Substitutions in a nanobody against a bacterial toxin-antitoxin protein

The nanobody covered a stretch of beta strands and neighbouring loops on its target, the cytotoxic translational repressor of a bacterial toxin-antitoxin stability system. This surface combined a hydrophobic patch, a serine-rich loop and scattered acidic and basic side chains. All structures and effects on binding came from a model's predictions, and none was measured.

Target sequence: MVFYDEDIKNDIKKGVLPQQIARLFVHAFQALDQTGDLNLFDIKKLKTSSSDEFYRLRKGKYRAIFTMSGRDFYVHAITKRGEVYRKWP

Starting nanobody: QVQLVESGGGLVQPGGSLRLSCAASGFSLDDYMMIWVRQAPGKGPEWIAYIVDDIIKYRDDSTKGRFTISRDNAKNTLYLQMTSLKPEDTALYYCARIELEGNGDEYRGPGTQVTVSS

Predicted starting complex, target first:
């Protein structure tokens, strides 16, 4: 199952997260839920010292931050990450 | 050189308040995922809250109502405002920088001790 944080829905309503981008992530997590294959997408495990395992899924300049428990995906945030862009100018 | 230095911990009575600070140097806080983690005696490290861009997340509702994460980009400092402190909040609190690009590397500070005791 895939569970999305309520703030993601609010970001779509406010126009902060474009619907086209939201659909890309929804399709990605649906495929992950169906297959269990993290290699299908640009996913990295975040090396937090926390006992929870954080991951990020990248789509262009957007990243979904999520955790997993068993077969479930918990999508915390979809953020517009401009780290490379900000560092260049 | 990259540094994170926490401060503001100490001994406080139950029901009290503390504000933890995490002063960063050698990088800009707003370029990274910044996270507060605590480790109580005999327990594994537990994330509390993080901020990335303008998005703030808390681990659970019990700390969400009592703890507030914030960032001051002008001072390059991360904060954790803690209220209604309980003995169960006794732990070493540290901040960490998480790289979302590349290998997901963590850089963390040495931490500041919070002790809640009557």
């Amino acid at each position: 199952m895939v569970f999305y944080d309520e703030d993601i829905k609010n970001d779509i309503k406010k126009g902060v997260l474009p619907q086209q981008i939201a659909r890309l992530f929804v399709h990605a997590f649906q495929a992950l839920d169906q297959t269990g294959d993290l290699n299908l997408f640009d996913i990295k495990k975040l090396k937090t010292s926390s006992s929870d395992e954080f991951y990020r899924l990248r789509k262009g300049k957007y990243r979904a931050i999520f955790t997993m428990s068993g077969r479930d995906f918990y999508v915390h945030a979809i953020t517009k990450r401009g780290e490379v862009y900000r560092k260049w100018p | 050189q990259v540094q994170l230095v926490e401060s503001g911990g100490g001994l406080v009575q139950p029901g009290g308040s503390l504000r933890l600070s995490c002063a960063a140097s050698g990088f800009s806080l707003d370029d990274y995922m910044m996270i507060w983690v605590r480790q109580a005696p005999g327990k594994g490290p537990e994330w509390i809250a993080y901020i990335v861009d303008d998005i703030i997340k808390y681990r659970d509702d019990s700390t969400k109502g009592r703890f507030t994460i914030s960032r001051d980009n002008a001072k390059n400092t991360l904060y954790l405002q803690m209220t209604s402190l309980k003995p169960e909040d006794t732990a070493l609190y540290y901040c960490a920088r998480i790289e979302l690009e590349g290998n997901g590397d963590e850089y963390r500070g040495p931490g500041t001790q919070v002790t809640v005791s009557s």

Residues were numbered sequentially along each chain, without an antibody numbering scheme. Each mutant was made from the running best and compared with it.

D105E, in CDR3, left predicted binding essentially unchanged. The aspartate had formed a salt bridge with target K47, and the longer glutamate kept it while also resting against the lysine. The starting design remained the running best.

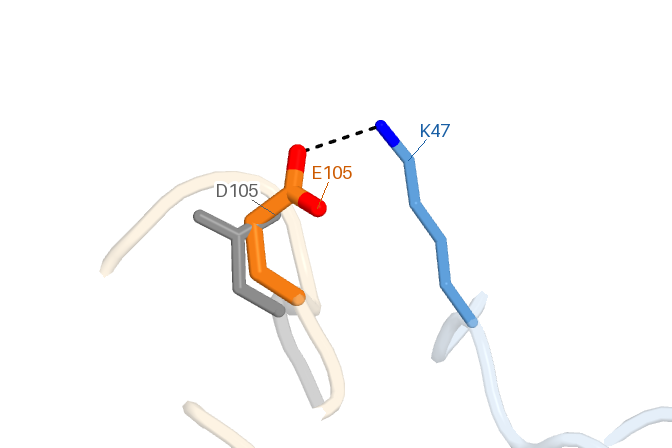
D105E beside target K47, with the old side chain gray, the new one orange and the target blue. Here and below, any dashes link polar atoms that lie close in one sampled model; the text goes by what most predictions agree on, which may be fewer bonds.

Y32A, in CDR1, was predicted to be tolerated, without a gain, and was not kept. Neither residue made lasting contact with the target, which probably made the ring dispensable.

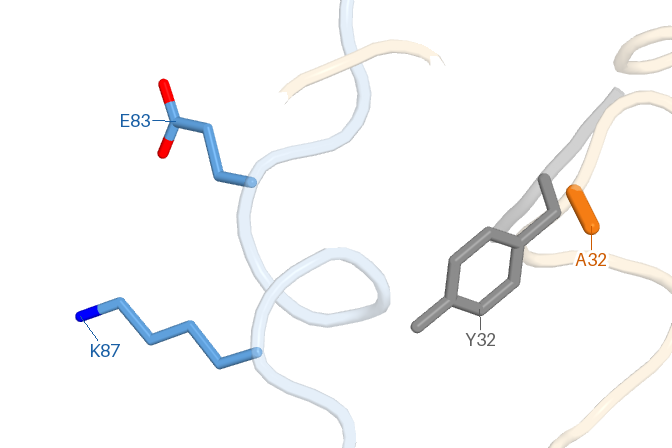
Y32A with target E83 and K87.

With Y50S, in CDR2, predicted affinity fell sharply. The tyrosine had lain against target F54, I65 and H76 and hydrogen-bonded to the histidine. The mutant could not be placed reliably on the target, plausibly because serine is too small and polar to cover this largely hydrophobic patch.

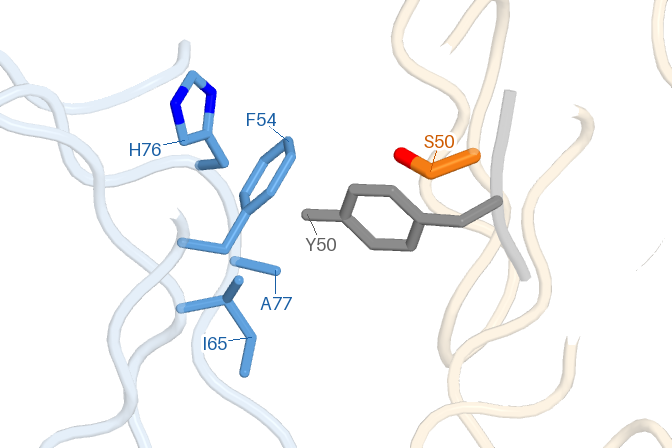
Y50S with target F54, I65, H76 and A77.

I55V, in CDR2, increased predicted affinity and became the running best. Isoleucine had touched target A77 and T79, whereas valine reached only T79. Binder D53 gained a salt bridge with target R63, and binder K57 lost its packing against target D5. The shorter side chain may have let the loop settle more comfortably.

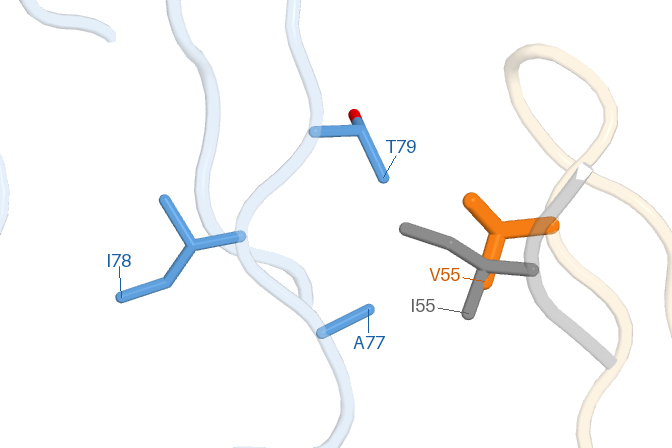
I55V with target A77, I78 and T79.

Y50R was computed to be strongly unfavorable. The ring that had covered target F54, I65 and H76 was gone, and no dependable binding arrangement emerged. Arginine is large, but a flexible, charged chain seemed a poor substitute for a flat aromatic face.

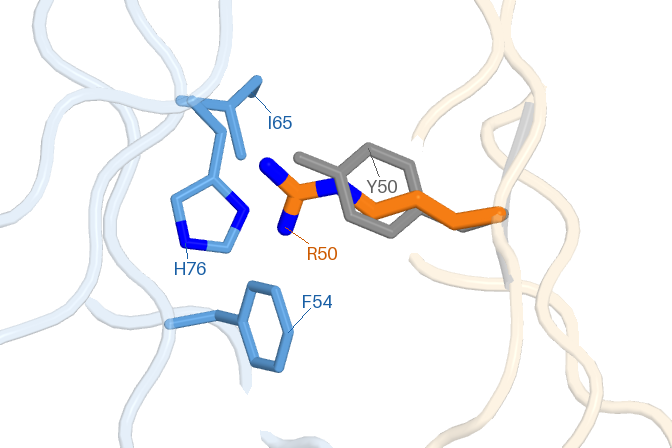
Y50R laid onto the earlier design's pose, with target F54, I65 and H76.

I98F, in CDR3, greatly reduced predicted binding. Isoleucine had fitted against target L46 and T48, while phenylalanine left the nanobody's placement uncertain. Both are hydrophobic, so the ring's size or shape was the likelier problem.

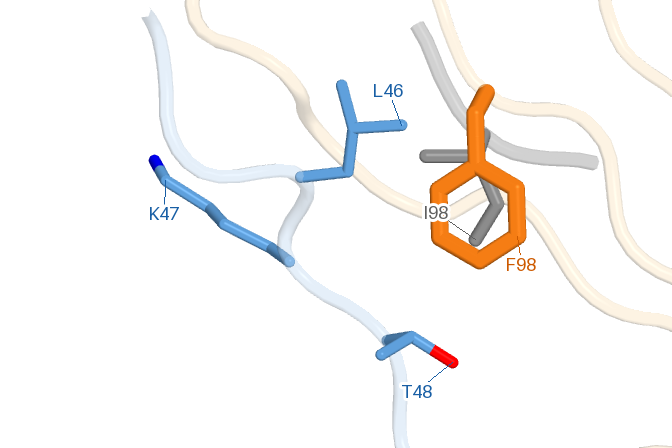
I98F with target L46, K47 and T48.

Predicted affinity decreased with D105Y. Tyrosine lay against target K47 but could not reproduce the salt bridge. Given that glutamate had been tolerated, negative charge appeared to matter more here than contact area.

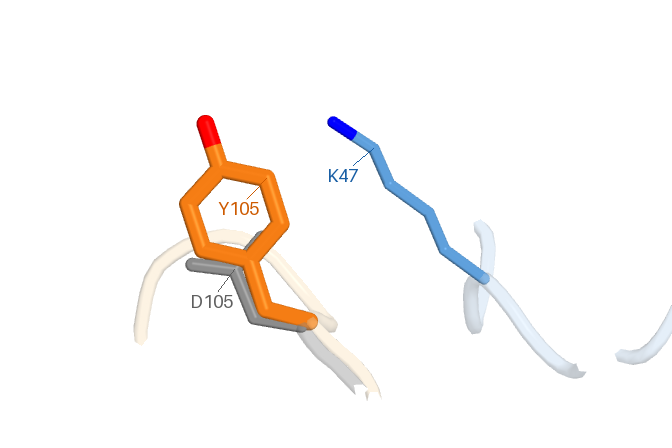
D105Y with target K47.

G104E, in CDR3, was predicted to be damaging. The glycine backbone had hydrogen-bonded to the backbone of target K47. Glutamate only grazed that residue, and a new backbone hydrogen bond from binder N103 to the same lysine apparently did not compensate.

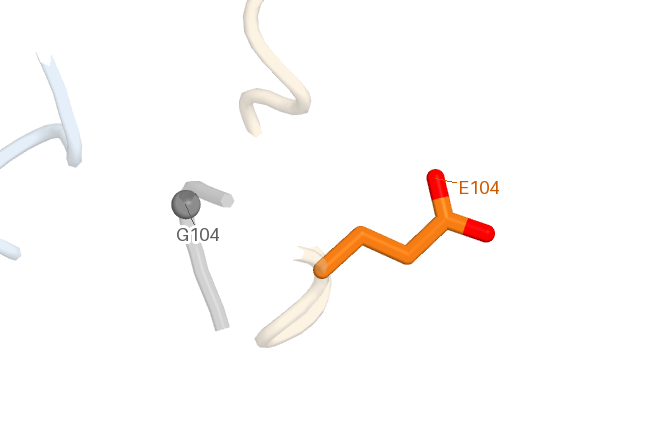
G104E, with the old binder laid onto the new pose.

D53K, in CDR2, reduced predicted binding. Aspartate had paired with target R63 and both touched and hydrogen-bonded to target T79. Lysine merely brushed target T79, K80 and G82, consistent with a cost for losing those interactions and bringing positive charge near an arginine.

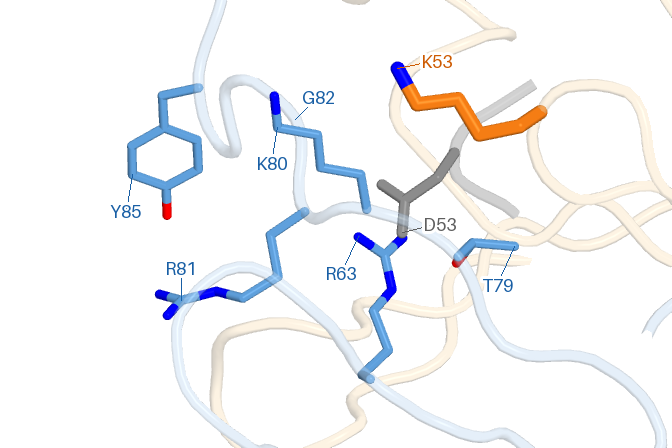
D53K with target R63, T79, K80, R81, G82 and Y85.

The CDR2 mutant Y50L/V52I was computed to be unfavorable. Leucine retained contact with target F54 but gave up I65 and H76, while binder position 52 touched target I65 before and after. Binder M33 gained contact with target L46, and binder D53 lost its hold on target T79. Reduced coverage by leucine was a plausible cause, although the substitutions were not tested separately.

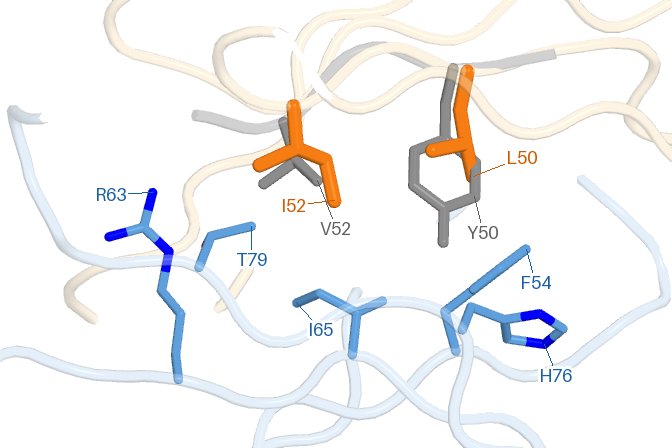
Y50L/V52I with target F54, R63, I65, H76 and T79.

Predicted affinity held about level with D31Y, in CDR1. Aspartate had scarcely reached target Y85, whereas tyrosine settled against target V84 and Y85. The added contact brought no evident benefit, and the substitution was not carried forward.

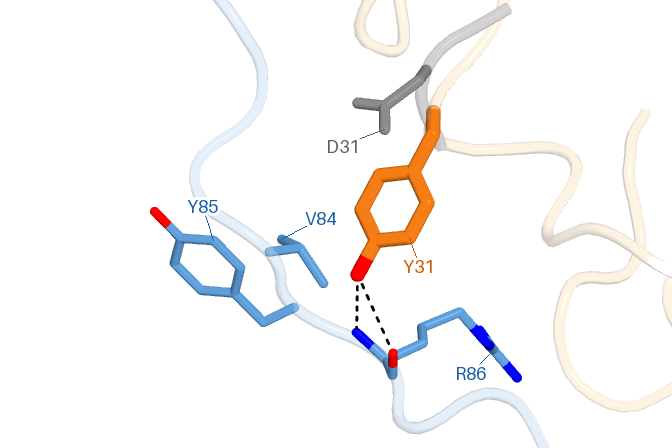
D31Y with target V84, Y85 and R86.

With G104R, predicted affinity fell. The backbone hydrogen bond to target K47 gave way to a glancing contact, and the nanobody shifted. Binder Y32 reached target K87, and binder M33 exchanged target F54 for I65 and W88. Binder P45 left target S49, and binder D53 lost its hydrogen bond to target T79. Since both charges had now fared poorly in place of glycine, charge alone seemed an unlikely explanation.

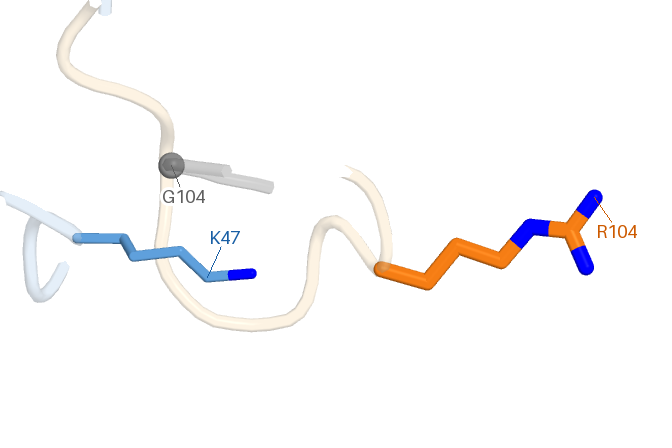
G104R with target K47, the old binder laid onto the new pose.

G104W was predicted to be severely damaging. Tryptophan also lost the backbone hydrogen bond and made little contact with target K47. Its bulk probably kept this part of CDR3 from approaching closely.

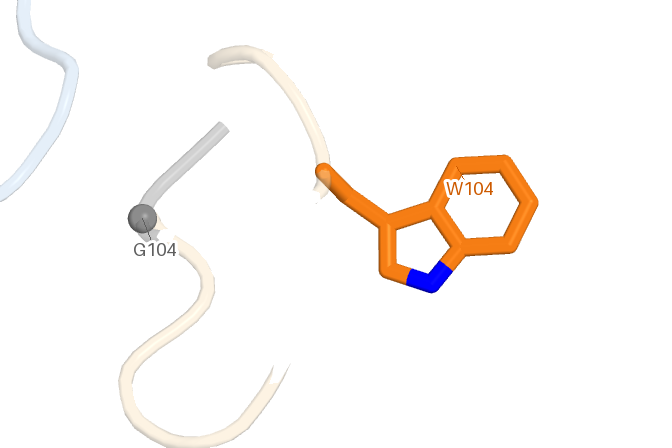
G104W, with the old binder laid onto the new pose.

K57L, in CDR2, caused a large decrease in predicted affinity. Lysine had formed salt bridges with target D5 and D7 and a hydrogen bond to the backbone of target H76. A leucine side chain can supply none of these, which may explain why the mutant had no well-defined placement.

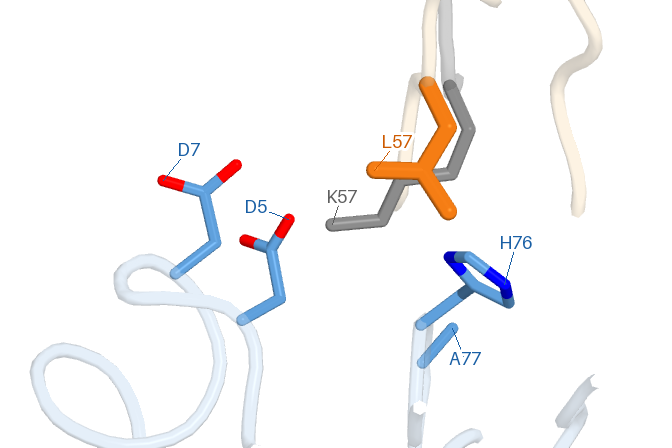
K57L with target D5, D7, H76 and A77.

Predicted binding was reduced by D53N. Asparagine kept the hydrogen bond to target T79 and added another to the backbone of target K80, but the salt bridge to target R63 disappeared. Binder D31 gained contact with target V84, while binder Y50 lost its packing against target H76 and binder Y94 its hydrogen bond to target S49. Together with D53K, this suggested that the negative charge was useful in this pose.

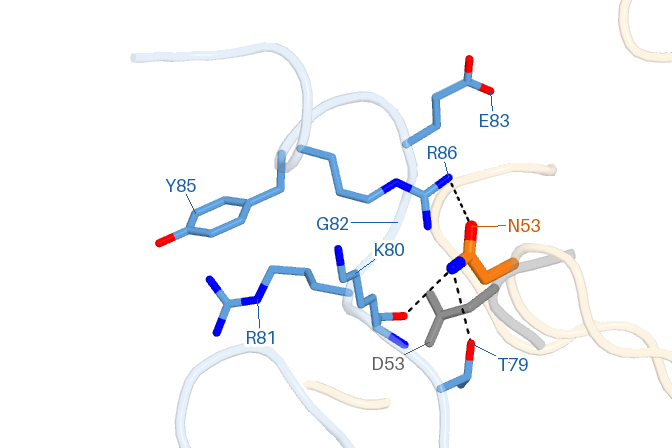
D53N with target T79, K80, R81, G82, E83, Y85 and R86.

G104A was computed to be unfavorable. Even a methyl group cost the backbone hydrogen bond to target K47. The nanobody moved, with binder Y32, M33 and P45 changing contacts as in G104R and binder D53 losing its salt bridge to target R63. Every replacement tried had broken the same backbone bond, suggesting that it depended on glycine's small size or conformational freedom.

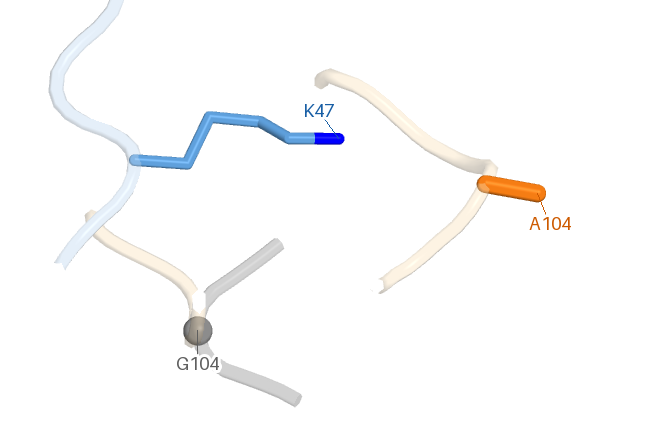
G104A with target K47, the old binder laid onto the new pose.

Predicted affinity rose with D30N/I98V, which joined I55V in the running best. Binder position 30, in CDR1, had no persistent target contact before or after. In CDR3, valine preserved the contacts with target L46 and T48, and framework Y94 gained packing against target S49. A better fit for a smaller residue would agree with the I98F result, but neither substitution could be credited alone.

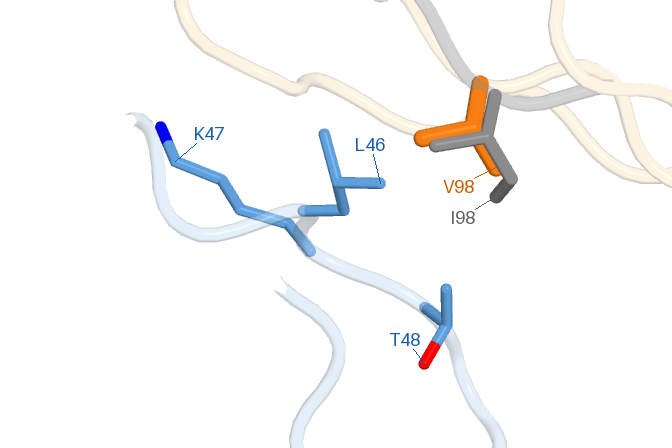
I98V with target L46, K47 and T48.

Y50F left predicted binding about the same and was not kept. Phenylalanine still covered target F54, I65 and H76, without the hydrogen bond to the histidine. Binder K57 gained packing against target D5 but lost its bond to the target H76 backbone, and binder Y94 lost its packing against target S49. The ring therefore seemed to matter much more than the hydroxyl.

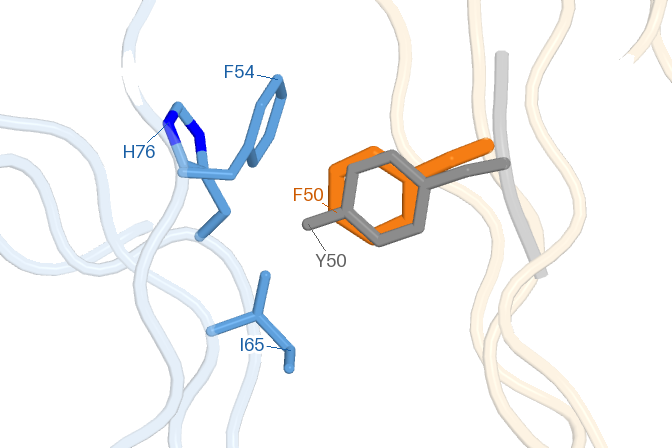
Y50F with target F54, I65 and H76.

N103Q, in CDR3, improved predicted binding and was carried forward. Asparagine had only skimmed target K45 and K47, and glutamine skimmed K47 alone, so local contacts did not explain the gain. The pose shifted, bringing binder I35, V37 and P45 against target T48, S50 and S51, respectively. Binder P45 left target S49, binder W47 lost a hydrogen bond to target D52, and binder D53 lost its salt bridge to target R63.

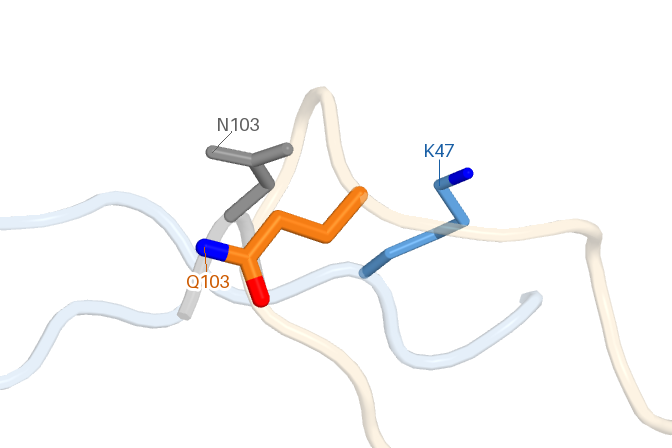
N103Q with target K47.

The best design overall was D30N/I55V/I98V/N103Q, with a confidently modelled interface and predicted binding greatly improved over the start.

Final nanobody: QVQLVESGGGLVQPGGSLRLSCAASGFSLNDYMMIWVRQAPGKGPEWIAYIVDDVIKYRDDSTKGRFTISRDNAKNTLYLQMTSLKPEDTALYYCARVELEGQGDEYRGPGTQVTVSS

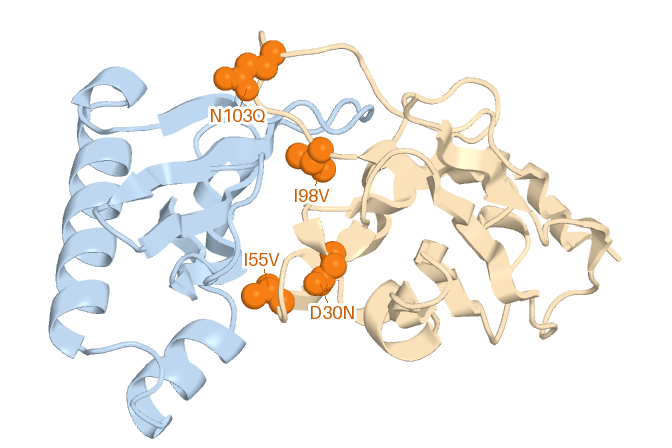
The final complex, with the target pale blue, the binder pale orange and the side chains that differ from the start as orange spheres.

The predictions favored an aromatic ring, tyrosine or phenylalanine, at binder position 50 over target F54, I65 and H76, and a lysine at binder position 57 facing target D5 and D7. In CDR3 they favored a compact branched residue at 98 against target L46 and T48, and glycine at 104 for a backbone bond to target K47. Valine was preferred to isoleucine at binder position 55. Acidic residues fared best at binder positions 53 and 105 when tested, although their salt bridges did not persist in the final pose.

Positions that were never varied also carried the final modelled interface. Binder P45, E99 and E101 paired backbone to backbone with target S51, K47 and K45, respectively. Binder M33, I35 and W47 gathered around target F54, and binder R59 formed a salt bridge with target D52.

The changes to avoid in the binder, according to the predictions, were removing the ring at 50, neutralizing 57, placing a bulky ring at 98 and adding a side chain at 104. The gains in predicted affinity came from conservative substitutions that preserved this chemistry.